# Side-chain changes in a minibinder against a Listeria booriae acyl carrier protein

The site on this acyl carrier protein from Listeria booriae poses a mixed chemical problem: exposed hydrophobic side chains lie among hydroxyl groups and charges of both signs. A binder has to cover the nonpolar surface without stranding polar groups away from water. All structures and binding outcomes here are computed predictions, not measurements.

Target sequence, which may be one domain of the protein: MKNNIDNIIIKAIEKVTRNYNVLELNEDDTLEAFGIKSILLFSFITELESSLNIEFNPIDISPLNFESISAVRLLIKKYVTSI

Starting minibinder, 91 residues: SDIEKELKLLDPKDIDFILRRALEIIEVFKEILMEMMEELEEEEDDEELEELKKKKKYIMKFLDEVIEVFDFLIKYRKKQEEKEEEKEEEQ

A model of the two together, with the target as the first chain:
């Protein structure tokens, strides 16, 4: 479960930024450090929703939930129990 | 600007989806801000009041950024439509 979630996050980052040299995710990493902000943040969110076959509640789309990799993991776990 | 850099990486197929998501976020956070303004009027504890003001400020800043993205993408989409029309007329 955890490794699958991280792989989904890595693939989303790679697809949105077109940089597929992402080797690992560190808990303190910010999405901005990967170049994901503003418009690309929305592309990242859309890619996560497509990959997970979910739709985030707009109230969950907030700066705090997408500030770091650890925050994104927690948000995803909130929606995904069986993937 | 940073938005122009991001635009080069954006898949054009995603523009309509991003516009829809941005509008949904704008509507939800506008309602949240209205509720927070009512809480600010009723809160008497100075520490809680300051915390609410800081939270409101963060949400307002985020909402402004989402509106900026929405407005930029609307204009970008119109420019793309105009370029496609010019191509058809020149043939």
């Amino acid at each position: 479960m955890k490794n699958n979630i991280d792989n989904i996050i890595i693939k989303a980052i790679e697809k949105v930024t077109r940089n597929y040299n992402v080797l690992e995710l560190n808990e303190d990493d910010t999405l901005e450090a990967f170049g994901i902000k503003s418009i690309l943040l929305f592309s990242f969110i859309t890619e996560l929703e497509s990959s997970l076959n979910i739709e985030f509640n707009p109230i969950d789309i907030s700066p705090l939930n997408f500030e770091s990799i650890s925050a994104v993991r927690l948000l995803i776990k909130k929606y995904v129990t069986s993937i | 600007s940073d938005i122009e850099k991001e635009l080069k990486l954006l898949d054009p197929k995603d523009i309509d989806f991003i516009l829809r998501r941005a509008l949904e976020i704008i509507e939800v956070f506008k309602e949240i801000l209205m509720e927070m303004m009512e809480e600010l009027e009723e809160e008497e504890d100075d520490e809680e009041l300051e915390e609410l003001k800081k939270k409101k400020k963060y949400i307002m800043k985020f909402l402004d950024e989402v509106i900026e993205v929405f407005d930029f993408l609307i204009k970008y989409r119109k420019k793309q439509e105009e370029k496609e029309e010019e191509k058809e007329e020149e043939q």

Mutations are always in the binder, and each trial builds on the best design so far.

## 1. E24Y/V28S

The E24Y/V28S variant is predicted to bind less avidly than the starting design. Originally, E24 rests against target P58, near the like charge of target E55, and V28 contacts target I59. The variant cannot be placed reliably, so its contacts are unknown. Added bulk or a hydroxyl facing isoleucine could be responsible. The starting design stays.

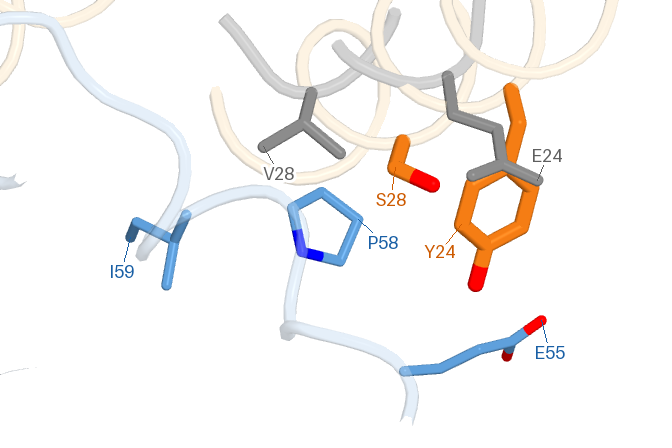
E24Y/V28S near target E55, P58 and I59, with old side chains in gray, new ones in orange and target residues in blue. Each close-up shows one of several predicted models, with close polar atoms joined by dashes; the text follows the consensus of the predictions, so the two can differ.

## 2. I25F/F62Y

When introduced into this binder, I25F/F62Y is predicted to impair binding. I25 lies against target F42 and I61, and F62 against target P63. Again no dependable complex emerges. A ring may crowd position 25, or a hydroxyl may suit position 62 poorly. Neither mutation is kept.

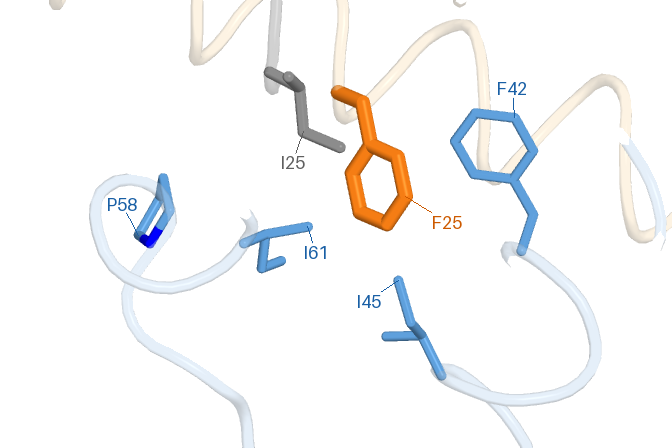
I25F among target F42, I45, P58 and I61.

## 3. D14K/I25V

Modeled next is D14K/I25V, which appears to enhance binding. D14 has no lasting contact, whereas K14 forms hydrogen bonds to the backbone of target S43 and to target T46, and a salt bridge with target E47. The smaller V25 keeps target I61 but gives up F42, and binder L9 gains target T17.

A long, positive side chain reaching an acidic patch is the likelier source of the gain, although it is not tested alone. Both mutations carry forward.

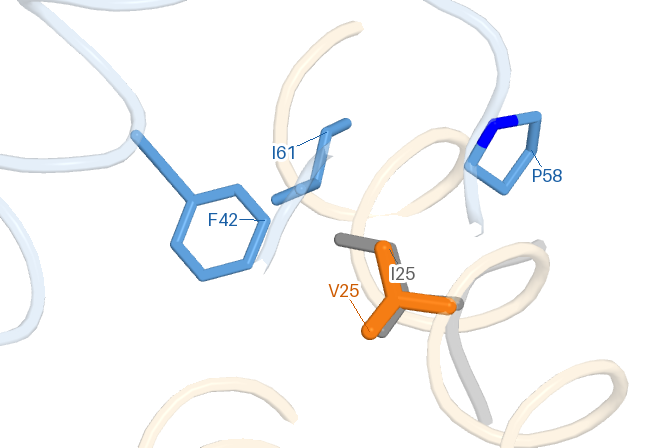
I25V beside target F42, P58 and I61.

## 4. D2Q/D46G

After D2Q/D46G, predicted affinity is about the same. The salt bridge from D2 to target K37 becomes an uncharged contact through Q2, while binder position 46 stays off the interface. The charge pair seems to contribute little, as is common for exposed salt bridges. The trial 3 design stays.

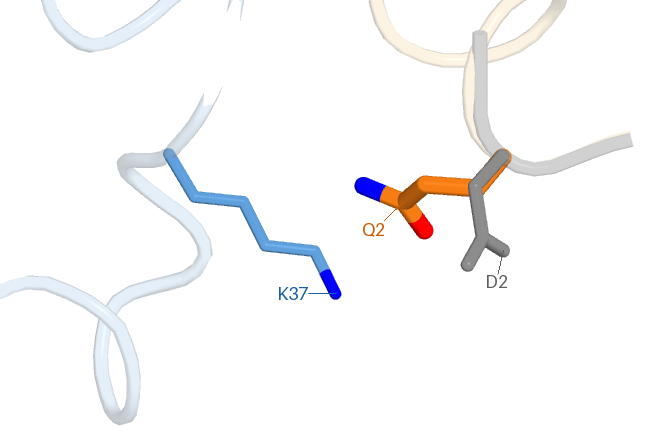
D2Q beside target K37.

## 5. E6D/V28A/Y58F

The E6D/V28A/Y58F variant is expected to bind about as well as the best design so far. E6 contacts target I39 and L40 and hydrogen-bonds to their backbone, while the shorter D6 retains only side-chain contact with L40. A28 keeps target P58 but loses I59, and F58 covers target P63 and L64 as Y58 does. The lost contacts appear dispensable, unless the effects offset one another. The variant is not adopted.

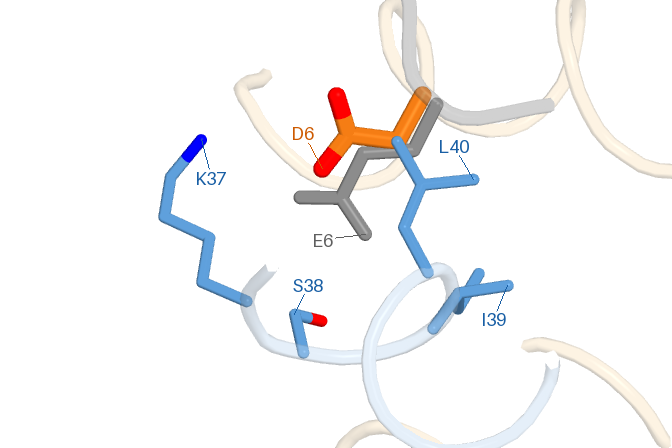
E6D near target K37, S38, I39 and L40.

## 6. K8A/L9G

K8A/L9G is predicted to impair binding. K8 only grazes target R18, and A8 makes no lasting contact. L9 nestles against target T17, R18 and L40, with a backbone hydrogen bond to R18, whereas G9 merely brushes R18. Binder E6 also loses its hydrogen bond to target I39. Removing leucine probably matters most, since glycine offers no side chain and destabilizes helices. Both mutations are dropped.

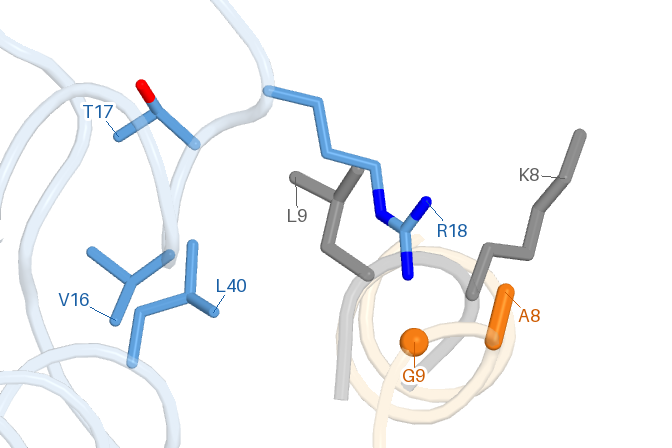
L9G/K8A near target V16, T17, R18 and L40.

## 7. E6D/R21L/F29H

As modeled, E6D/R21L/F29H appears to enhance binding. R21 contacts target F42, forms salt bridges with target E49 and E55, and hydrogen-bonds to the backbone of target F56. L21 exchanges those polar links for hydrophobic contact with target F42 and I61, and binder R20 loses its bridge to E55. D6 again keeps only target L40. F29 rests on target S62, while H29 lightly skirts target P58, I61, S62 and P63.

Leucine plausibly covers this nonpolar patch at a lower desolvation cost than arginine, though its effect is not isolated. All three mutations carry forward.

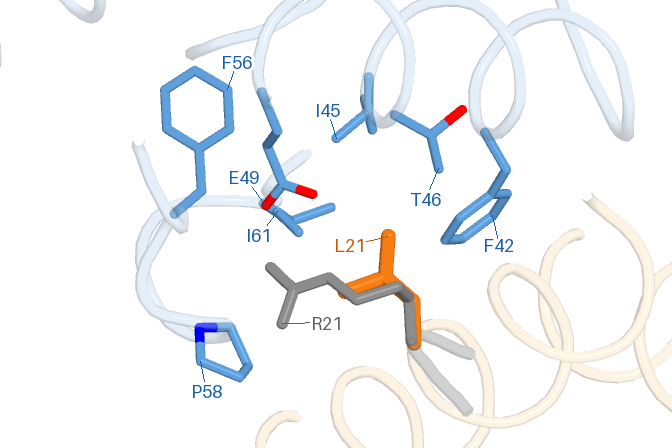
R21L among target F42, I45, T46, E49, F56, P58 and I61.

## 8. D2N/D6E/I18F

After D2N/D6E/I18F, predicted affinity is far lower. N2 loses the bridge to target K37, and E6 regains contact with target I39. Replacing I18 with phenylalanine shifts its contacts from target F42 and S43 to S43 and T46. Binder K14 loses its hydrogen bonds to those latter residues, although H29 gains one to the backbone of target I61.

Because trials 4 and 5 tolerate changes at positions 2 and 6, the main suspect is the F18 ring displacing K14. The trial 7 design stays.

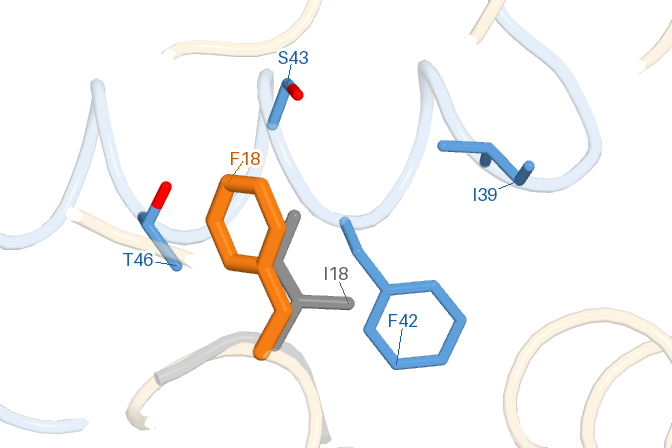
I18F near target I39, F42, S43 and T46.

## 9. A22K/V69A

The A22K/V69A variant is predicted to bind less avidly than the best design so far. K22 still meets target F42 but brings bulk and charge to an aromatic surface. A69 keeps target I39 and loses S38. Binder L7 gains target I39 and V25 gains target F42, while K14 loses its hydrogen bond to target S43. The interface may be shifting to accommodate lysine or the gap left by valine. The variant is discarded.

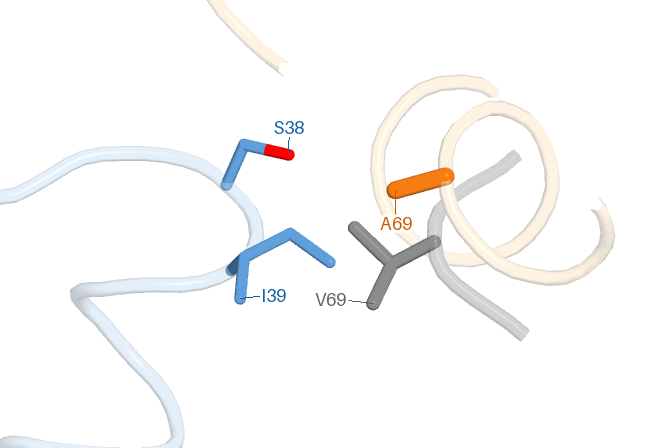
V69A beside target S38 and I39.

## 10. K14S/I18S

K14S/I18S is predicted to impair binding severely. S14 loses the lysine's hydrogen bonds and its salt bridge with target E47, only brushing target S43. S18 just skims target F42, S43 and T46, replacing isoleucine's firm contact with F42 and S43.

Farther away, binder Y58 loses target L64 and E67, and L73 loses target I39. New contacts from binder L21, I32 and V69 do not compensate. Serine seems too short for either role, and neither mutation is kept.

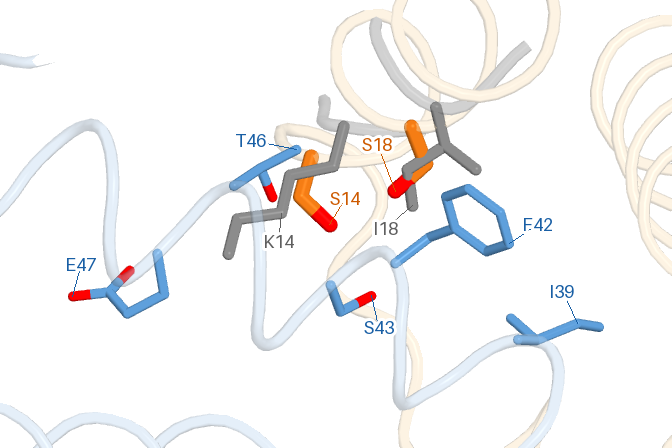
K14S/I18S near target I39, F42, S43, T46 and E47.

## 11. D6W/L73Y

Modeled here is D6W/L73Y, which appears to weaken binding greatly. Beforehand, D6 lies against target L40 and L73 against target I39. The variant has no trustworthy placement, so crowding by the larger rings around this hydrophobic pair is only a conjecture. The trial 7 design stays.

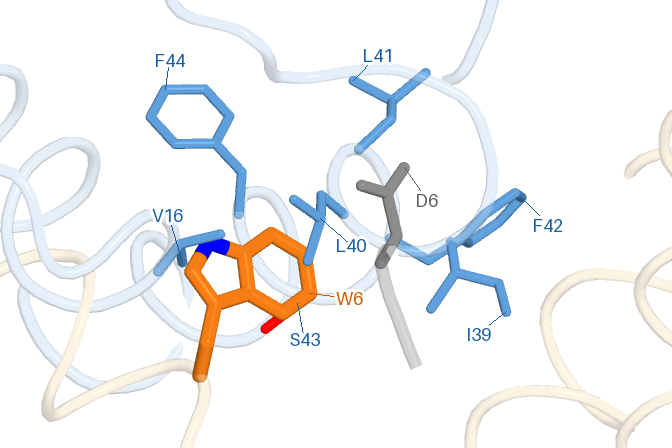
D6W laid onto the earlier design's pose, near target V16, I39, L40, L41, F42, S43 and F44.

## 12. L10E/A22R/F62L

After L10E/A22R/F62L, predicted affinity is far lower. L10 normally contacts target I39, A22 target F42, and F62 target I61, S62 and P63. The modeled complex is too uncertain to show new contacts. Placing charges against hydrophobic residues and removing a broad aromatic face could each contribute. All three mutations are dropped.

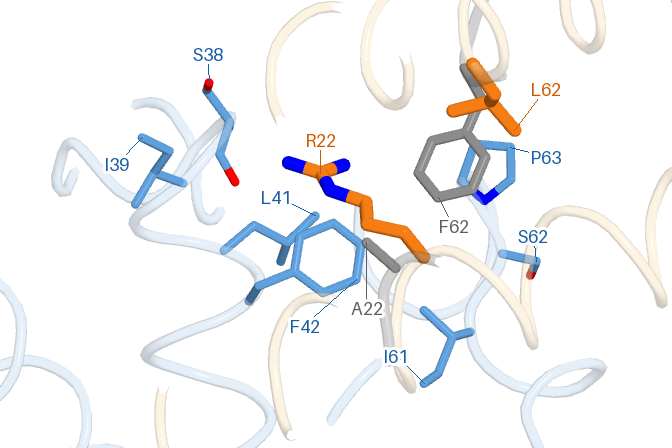
F62L/A22R laid onto the earlier design's pose, near target S38, I39, L41, F42, I61, S62 and P63.

## 13. F17L/E24L/F72Y

The F17L/E24L/F72Y variant is expected to bind about as well as the best design so far. L17 firms up a marginal contact with target T46, L24 meets target P58 as E24 does, and position 72 still only grazes target I39. The salt bridge to target K37 passes from binder D2 to D6. These positions seem peripheral and tolerant, and the variant is not adopted.

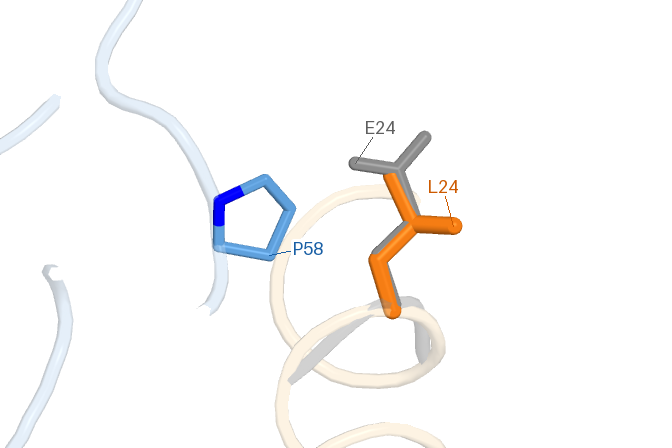
E24L beside target P58.

## 14. L10I/Y58M

Introducing L10I/Y58M is predicted to improve binding. I10 keeps leucine's contact with target I39 and adds target L40. M58 still covers target P63 and L64, without tyrosine's hydrogen bond to target E67. Binder H29 gains a hydrogen bond to the backbone of target I61. Isoleucine's branching and methionine's flexibility may each allow a closer fit, but their effects cannot be separated. Both carry forward.

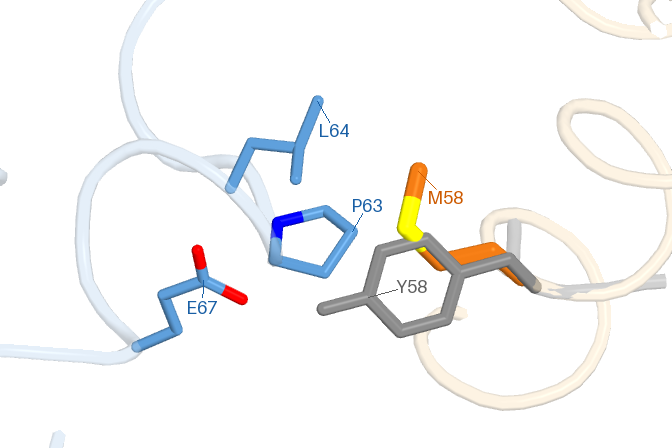
Y58M near target P63, L64 and E67.

## 15. I3D/I10M/D11T

The modeled combination I3D/I10M/D11T appears to impair binding. D3 keeps contact with target I39 and adds a hydrogen bond to target S38. M10 retains target I39 but loses L40, and position 11 stays off the interface. Binder L9 also loses target L40 and A22 loses target F42, while L7, K14 and F72 gain contacts. Poorer coverage of those hydrophobic target residues may explain the decline. The trial 14 design stays.

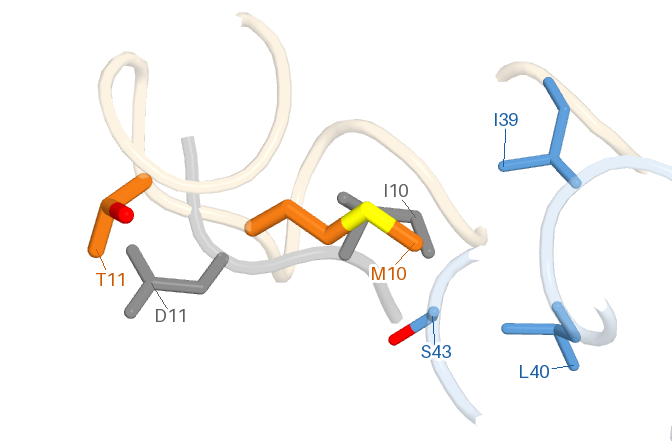
I10M/D11T near target I39, L40 and S43.

## 16. I3D/L9Q/E43G

After I3D/L9Q/E43G, predicted affinity is lower. D3 trades contact with target I39 for a hydrogen bond to target S38, and binder position 43 remains uninvolved. Q9 only skims target V16, T17, R18 and L40, losing leucine's close packing and backbone hydrogen bond. Binder I10 gains target S43 and F72 gains target I39. Together with trial 6, this suggests that position 9 needs a substantial nonpolar side chain. The variant is discarded.

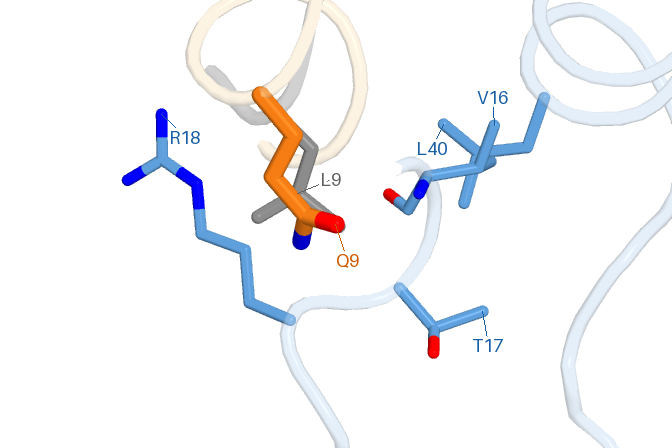
L9Q near target V16, T17, R18 and L40.

## 17. L40I/E47K/L73A

The L40I/E47K/L73A variant is predicted to bind less avidly than the best design so far. Binder positions 40 and 47 have no lasting target contact before or after. A73 scarcely reaches target I39, which L73 covers. Binder I3 loses target I39 and I10 loses target L40, although V69 gains target F42. Shortening residue 73 probably loosens this cluster, but indirect effects of the other mutations remain possible. None is kept.

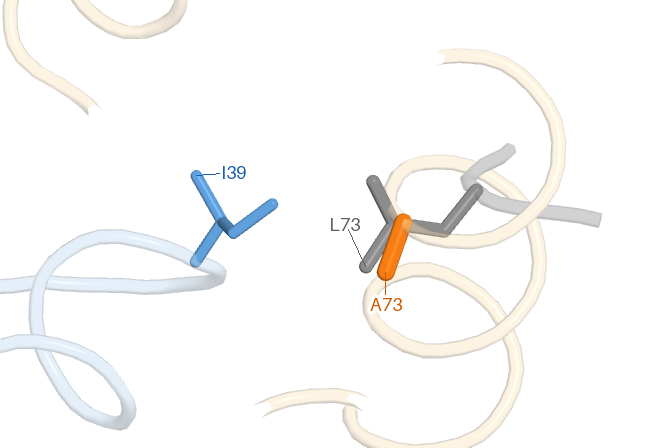
L73A beside target I39.

## 18. I3D/F17K

I3D/F17K is predicted to leave binding essentially unchanged. D3 contacts target I39 as I3 does, and binder F72 gains that contact too. Unlike F17, which has no lasting contact in this design, K17 reaches target T46 and forms a salt bridge with target E49. The bridge may be worth little, or it may offset a cost of D3, so the part I3D plays in trials 15 and 16 remains uncertain. The variant is not adopted.

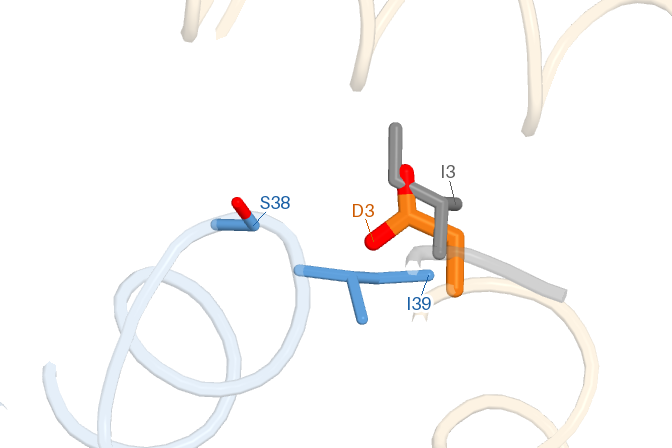
I3D beside target S38 and I39.

## The resulting design

The best design overall comes from trial 14 and carries E6D/L10I/D14K/R21L/I25V/F29H/Y58M. It is predicted to bind far better than the starting design, with a confidently modeled interface.

Final sequence: SDIEKDLKLIDPKKIDFILRLALEVIEVHKEILMEMMEELEEEEDDEELEELKKKKKMIMKFLDEVIEVFDFLIKYRKKQEEKEEEKEEEQ

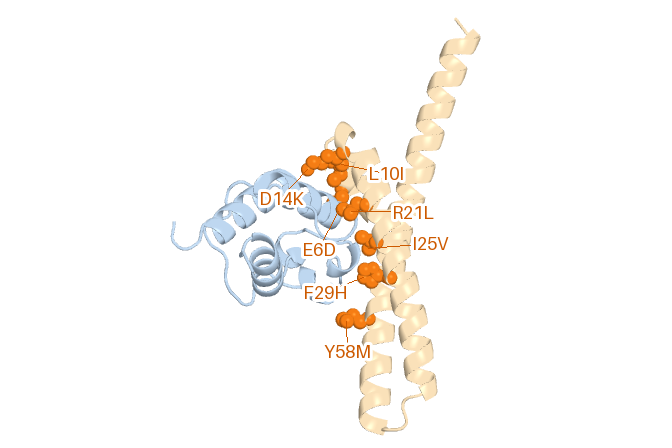
The whole final complex, with the target in pale blue, the binder in pale orange and side chains that differ from the start as orange spheres.

## What this target wants from a binder

The predictions favor closely fitted hydrophobic coverage, with the caveat that every trial combines mutations. Around target I39 and L40, the binder does best with aliphatic side chains: L9, I10, V69 and L73. Target F42 and I61 suit I18, L21, a small A22 and V25, with V66 also contacting F42. F62 and M58 extend the nonpolar cover over target P63 and L64.

The best-supported polar feature is binder K14, which reaches target T46 and E47, while H29 offers a hydrogen bond to the backbone of target I61. Salt bridges to target K37, E49 and E55 appear dispensable, and binder positions 2, 17 and 24 accept some variation.

The predictions argue against larger rings at binder positions 6, 18, 25 and 73, charges at 10 and 22, and glycine or glutamine at 9. They also disfavor trimming positions 14, 18, 69 and 73 to serine or alanine, and replacing F62 with tyrosine or leucine.